The target is a phage head-tail connector protein, or possibly one domain of it: MDMIELFKASVPEENSEELIMQYLDTAQSIILAHRFPFGTDRTEVEPQYKGLQLRIAIDLYNKRGAEGEKAHSENGVSRTYESSWVSQQLLDEIVPKAEVL

The starting binder is a 119-residue nanobody: QVQLVESGGGLVQPGGSLRLSCAASGSIAGMISVGWYRQAPGEQRESVASMLENGITNYADSVKGRFTISRDNAKNTVALQMNSLKPEDTAVYYCHALEERDYEFHQYWGQGTQVTVSS

The site is mostly helical. One stretch of the target runs from M1 through L6, A9 and S10 into a loop carrying P12 and E13, and another runs from P47 through G51, L54, R55 and I58 to N62. Residues are numbered sequentially along each chain, without an antibody numbering scheme.

All structures and binding outcomes here are computed, not measured. Each mutant is compared with the parent, the best design up to that point.

The first swap is S50->D in the binder's CDR2, where serine hydrogen-bonds to the backbone of target S10 and rests against S10 and P12. If it is introduced, the predicted verdict for binding is a large impairment. The mutant has no reliable docked position. Aspartate probably cannot replace the hydroxyl as a hydrogen-bond donor, and its charge would be costly to bury.

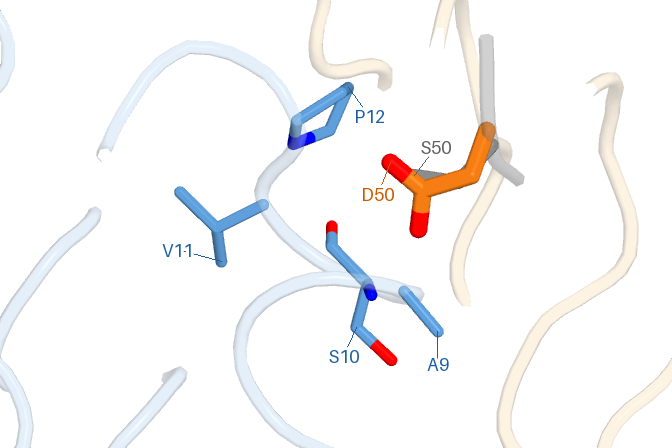
S50->D beside target A9, S10, V11 and P12, with the old side chain gray, the new one orange and target residues blue. Here and below, any dashes link polar atoms that lie close in one sampled model; the text goes by what most predictions agree on, which may be fewer bonds.

Binder Y59, also in CDR2, only grazes target P12 and E13. With Y59->R, predicted binding holds steady against the parent. Arginine stays just as peripheral, apparently gaining little from the acidic E13. Elsewhere, binder E100 loses its hydrogen bond to the backbone of target G51.

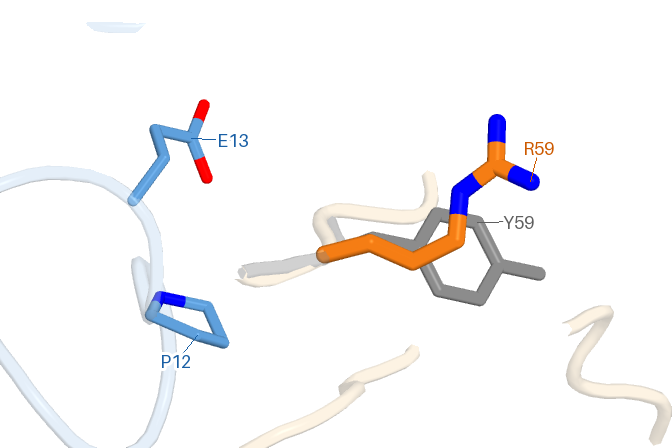
Y59->R with target P12 and E13.

Next the binder is changed by Y103->N, at a CDR3 position that leans on target Q48. What follows for modelled binding is essentially no net effect. Asparagine touches both P47 and Q48, suggesting the ring is dispensable. Binder E100's hydrogen bond again disappears.

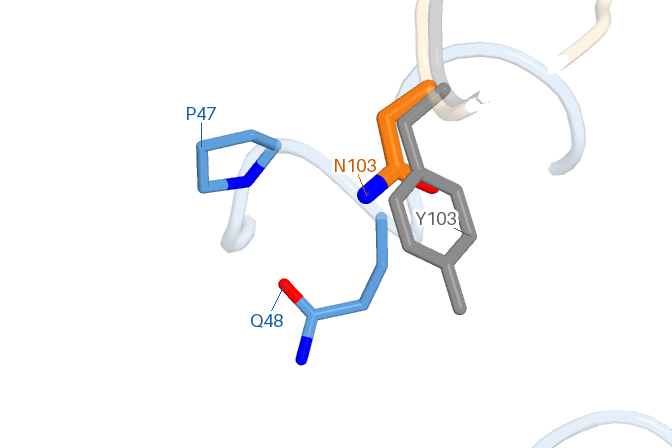
Y103->N with target P47 and Q48.

Were the binder to take on Y59->E, putting an acid where tyrosine brushes target P12 and E13, the expected result would be no real change in binding. Glutamate makes the same faint contacts, while binder S50 loses touch with P12. Either charge is tolerated, probably because this position lies at the margin.

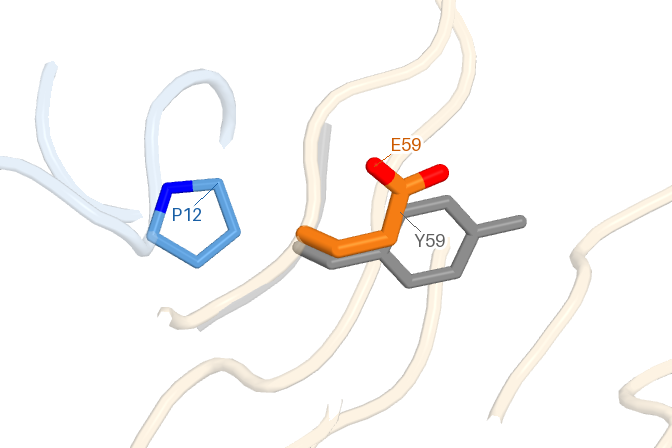
Y59->E with target P12.

In CDR3, binder F105 nestles among target M1, M3, L6, K50, G51 and L54. If F105->K is introduced, the forecast for binding is a severe impairment. No trustworthy complex emerges. Lysine trades a flat, oily ring for a flexible, charged chain, likely a poor match for a largely hydrophobic pocket bordered by another lysine.

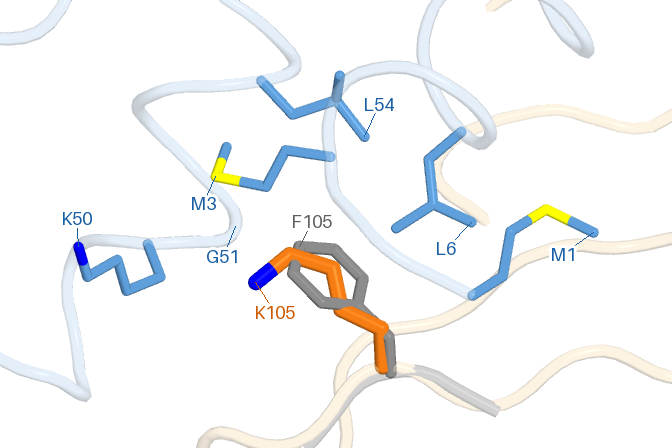
F105->K with target M1, M3, L6, K50, G51 and L54.

Y103->F removes the hydroxyl from the binder ring that lies against target Q48. Computed binding stays level with the parent's. Phenylalanine keeps that contact, so the hydroxyl seems to contribute little.

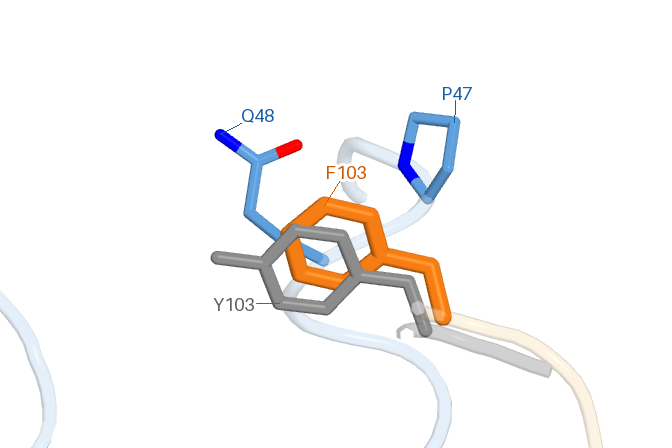
Y103->F with target P47 and Q48.

The binder is now changed by F105->Y, adding a hydroxyl to the ring seated among target M1, M3, L6, K50, G51 and L54. What follows is a large predicted impairment. The model cannot place this mutant with confidence. The pocket may lack either room or a hydrogen-bonding partner for the extra oxygen.

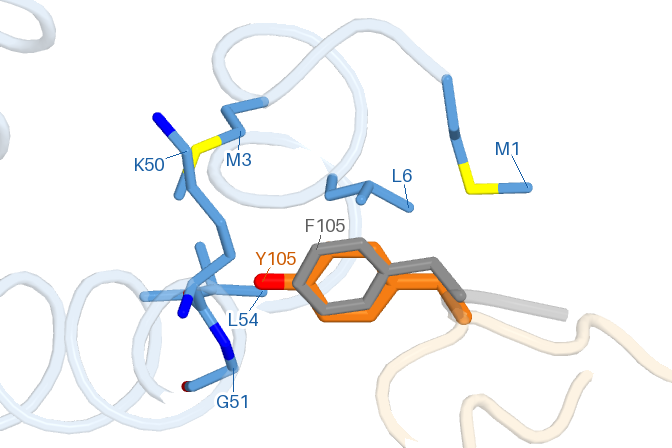
F105->Y with target M1, M3, L6, K50, G51 and L54.

Were the binder to take on Y103->R at its contact with target Q48, the result would be a predicted loss of binding. Arginine still touches Q48, so the contacts do not explain the drop. Its positive charge may be unwelcome near target K50.

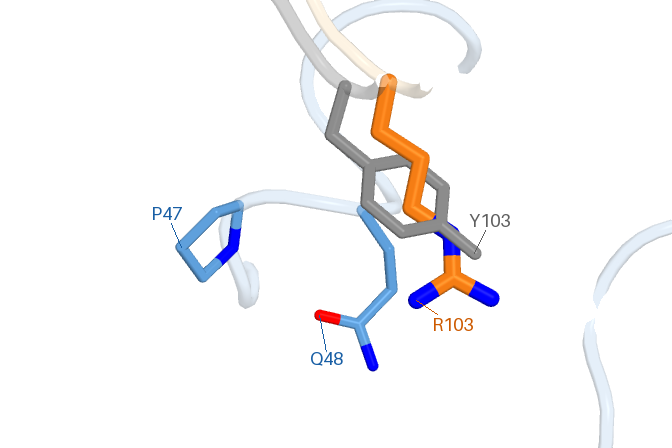
Y103->R with target P47 and Q48.

Binder L52, in CDR2, sits against target I58. If L52->I is introduced, the modelled verdict is improved binding, and this mutant becomes the parent. Isoleucine touches the same residue, so the contacts offer no clear cause. Branching closer to the backbone may give a better hydrophobic fit or steady the loop.

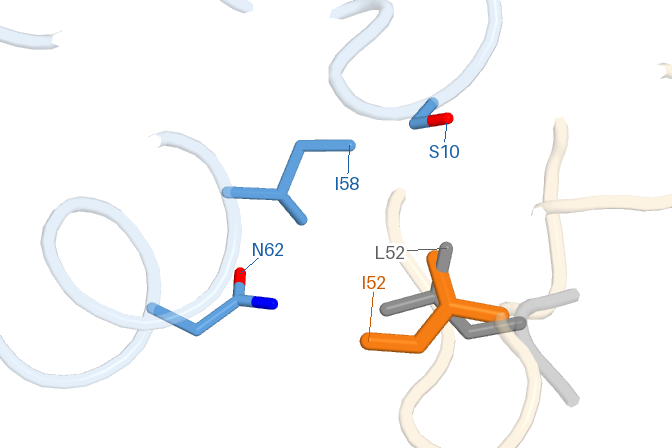
L52->I with target S10, I58 and N62.

In the new parent, CDR1 residue I32 touches target L54 and R55. With I32->Y, predicted binding deteriorates. Tyrosine reaches R55 and I58, and binder E100 gains a salt bridge to R55. However, binder I52 loses target I58, E100 loses its hydrogen bond to target G51, and binder F105 loses target M1. The bulky ring seems to displace its neighbours at a cost the salt bridge cannot repay.

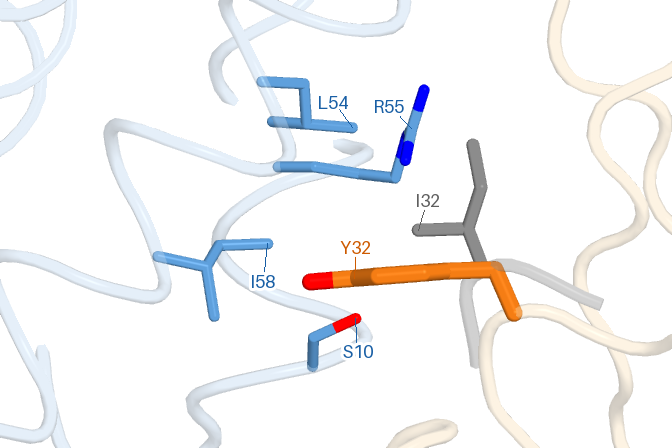
I32->Y with target S10, L54, R55 and I58.

The binder is next changed by F105->H, where phenylalanine currently meets target M1, L6, K50, G51 and L54. What follows for computed binding is a steep decline. Histidine keeps L6, G51 and L54 but gives up M1 and K50, and binder E100's hydrogen bond goes too. Like lysine and tyrosine, it brings polarity into a pocket that appears to want pure hydrocarbon.

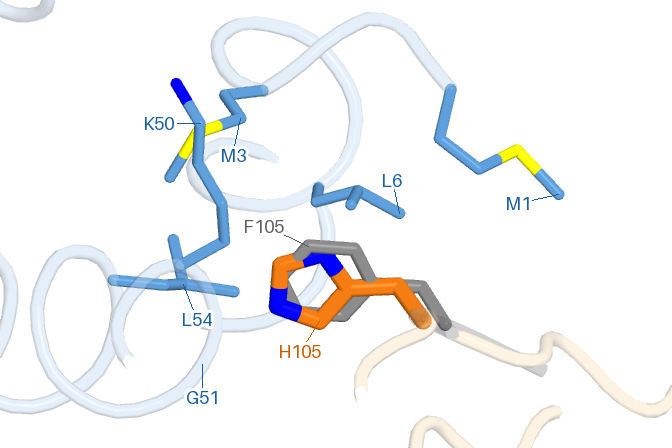
F105->H with target M1, M3, L6, K50, G51 and L54.

Binder E100, in CDR3, lies against target G51 and hydrogen-bonds to its backbone. Were it shortened by E100->D, the result would be a predicted improvement in binding, so this swap joins L52->I in the parent. Aspartate still touches G51 but lacks the hydrogen bond, leaving the gain unexplained by contacts. A shorter, less flexible acid may simply settle against the helix more easily.

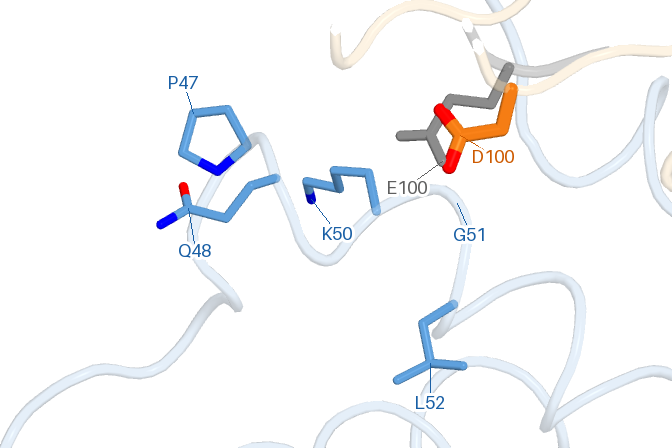
E100->D with target P47, Q48, K50, G51 and L52.

CDR2 residue I56 rests on target N62. If I56->P is introduced, the expected verdict is much weaker binding. Proline keeps that contact and binder I52 picks up target S10, but binder E53 loses its packing and salt bridge with target R55, and binder N58 loses its hydrogen bond to N62. Proline's constrained backbone probably reshapes the loop, disturbing residues on both sides.

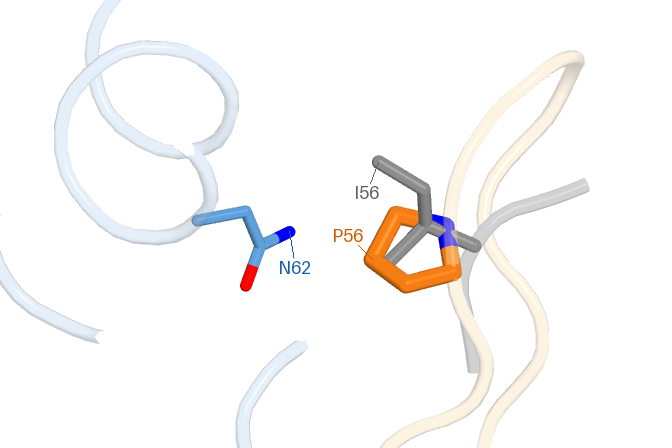
I56->P with target N62.

Y103->I puts a branched aliphatic side chain where the binder's tyrosine meets target Q48. Modelled binding is about the same as the parent's. Isoleucine touches P47 and Q48, as asparagine did, so this spot seems to accept uncharged residues of quite different shapes.

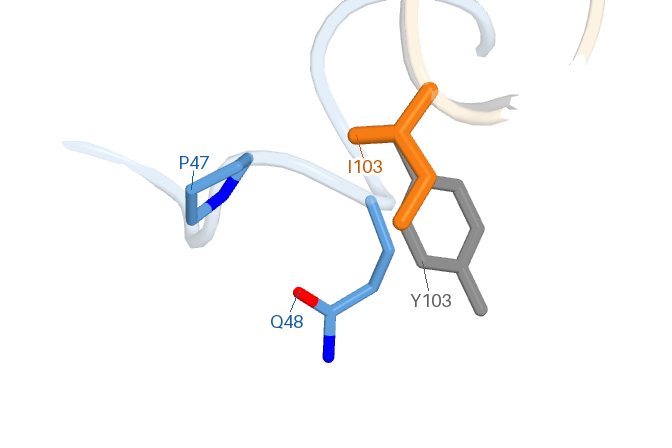
Y103->I with target P47 and Q48.

The binder is changed by L98->Y in CDR3, where leucine touches only target L6. What follows is a predicted enhancement of binding, and the swap is carried forward. Tyrosine keeps L6, reaches L54, and hydrogen-bonds to both S10 and the backbone of L6. Binder S47 also gains contact with target A9, while binder N58 slips off target E13. The ring likely bridges the two helices, with polar partners in place for its hydroxyl.

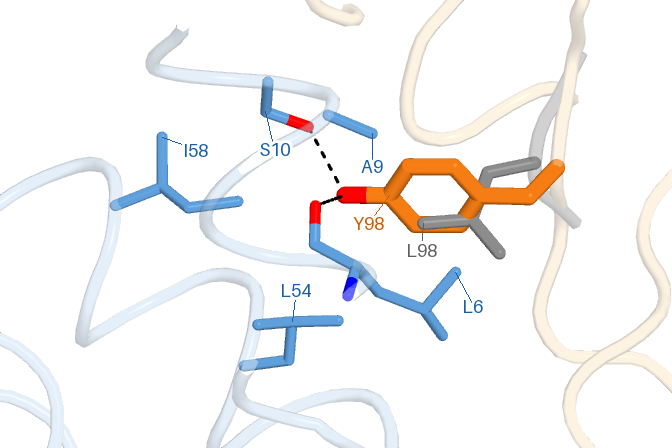
L98->Y with target L6, A9, S10, L54 and I58.

Binder S33, in CDR1, hydrogen-bonds to target S10. Were it to undergo S33->F, the result would be a large loss of predicted binding. Phenylalanine presses against A9 and S10, and binder I52 also meets S10, but the hydrogen bond is gone. A large nonpolar ring probably crowds this spot while depriving the target's hydroxyl of a partner.

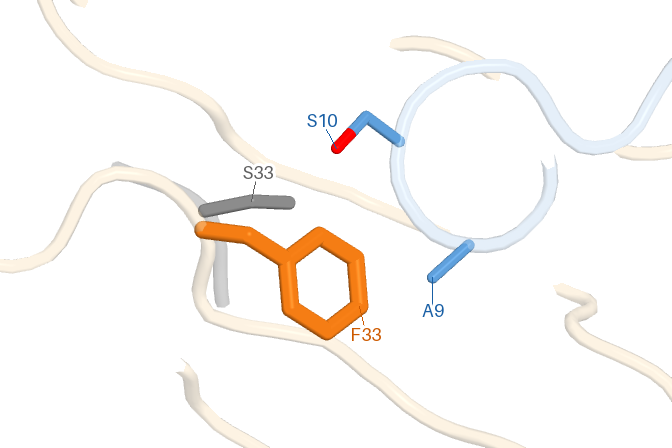
S33->F with target A9 and S10.

In the current parent, CDR2 residue N58 hydrogen-bonds to target N62 and the backbone of target S10. If N58->W is introduced, the computed verdict for binding is impairment. Tryptophan instead lies against P12 and E13 and hydrogen-bonds to E13. Binder S33 and I52 gain packing against S10, and binder Y98 against target A9. Yet S33 loses its hydrogen bond to S10, while framework residues Y37 and S47 lose, respectively, their packing and backbone hydrogen bond with A9. The bulky indole appears to unsettle the surrounding polar network.

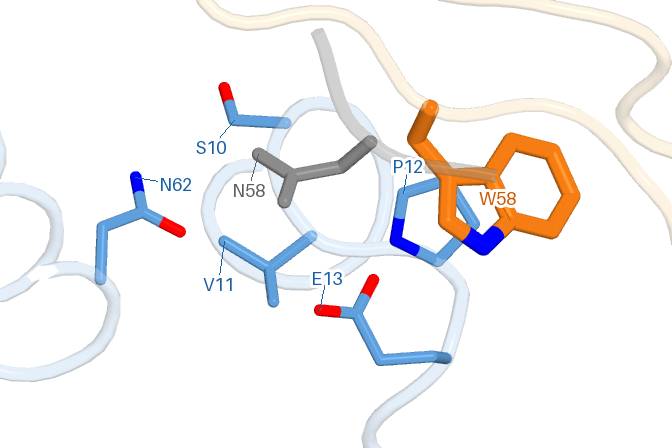
N58->W with target S10, V11, P12, E13 and N62.

The best design carries L52->I + L98->Y + E100->D. It is predicted to bind far better than the starting nanobody, with a confidently modelled interface.

Its sequence is: QVQLVESGGGLVQPGGSLRLSCAASGSIAGMISVGWYRQAPGEQRESVASMIENGITNYADSVKGRFTISRDNAKNTVALQMNSLKPEDTAVYYCHAYEDRDYEFHQYWGQGTQVTVSS

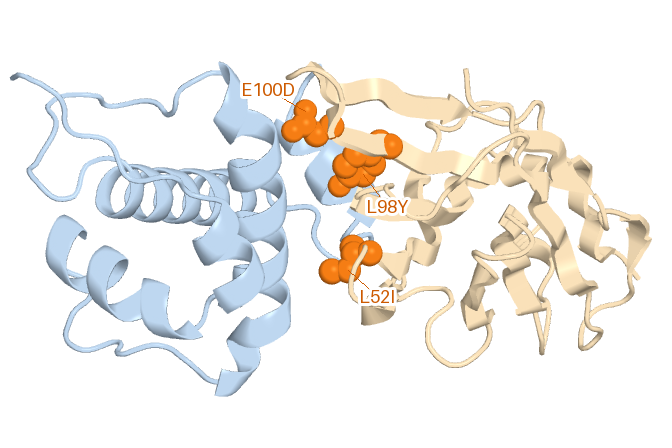
The final complex, with the target pale blue, the binder pale orange and the side chains that differ from the start as orange spheres.

For this target, the predictions favor a hydrophobic anchor beside a precise set of hydrogen bonds. The anchor is binder F105, in the pocket around target L6, G51 and L54, where lysine, tyrosine and histidine all fare badly. Tyrosine is favored at binder position 98 instead, where its ring meets the same leucines and its hydroxyl finds partners.

Around target A9, S10 and N62, the models favor keeping the binder's small polar residues: S33, S47, S50 and N58. Avoid bulky rings at 33 and 58, and aspartate at 50. Isoleucine suits binder position 52 against target I58, and beats tyrosine at 32. Aspartate is preferred to glutamate at binder position 100, over target G51. Avoid proline at binder position 56, which seems to cost binder E53 its salt bridge with target R55.

The margins allow more freedom. Binder position 59 accepts either charge and 103 accepts varied uncharged side chains, though arginine at 103 is predicted to weaken binding.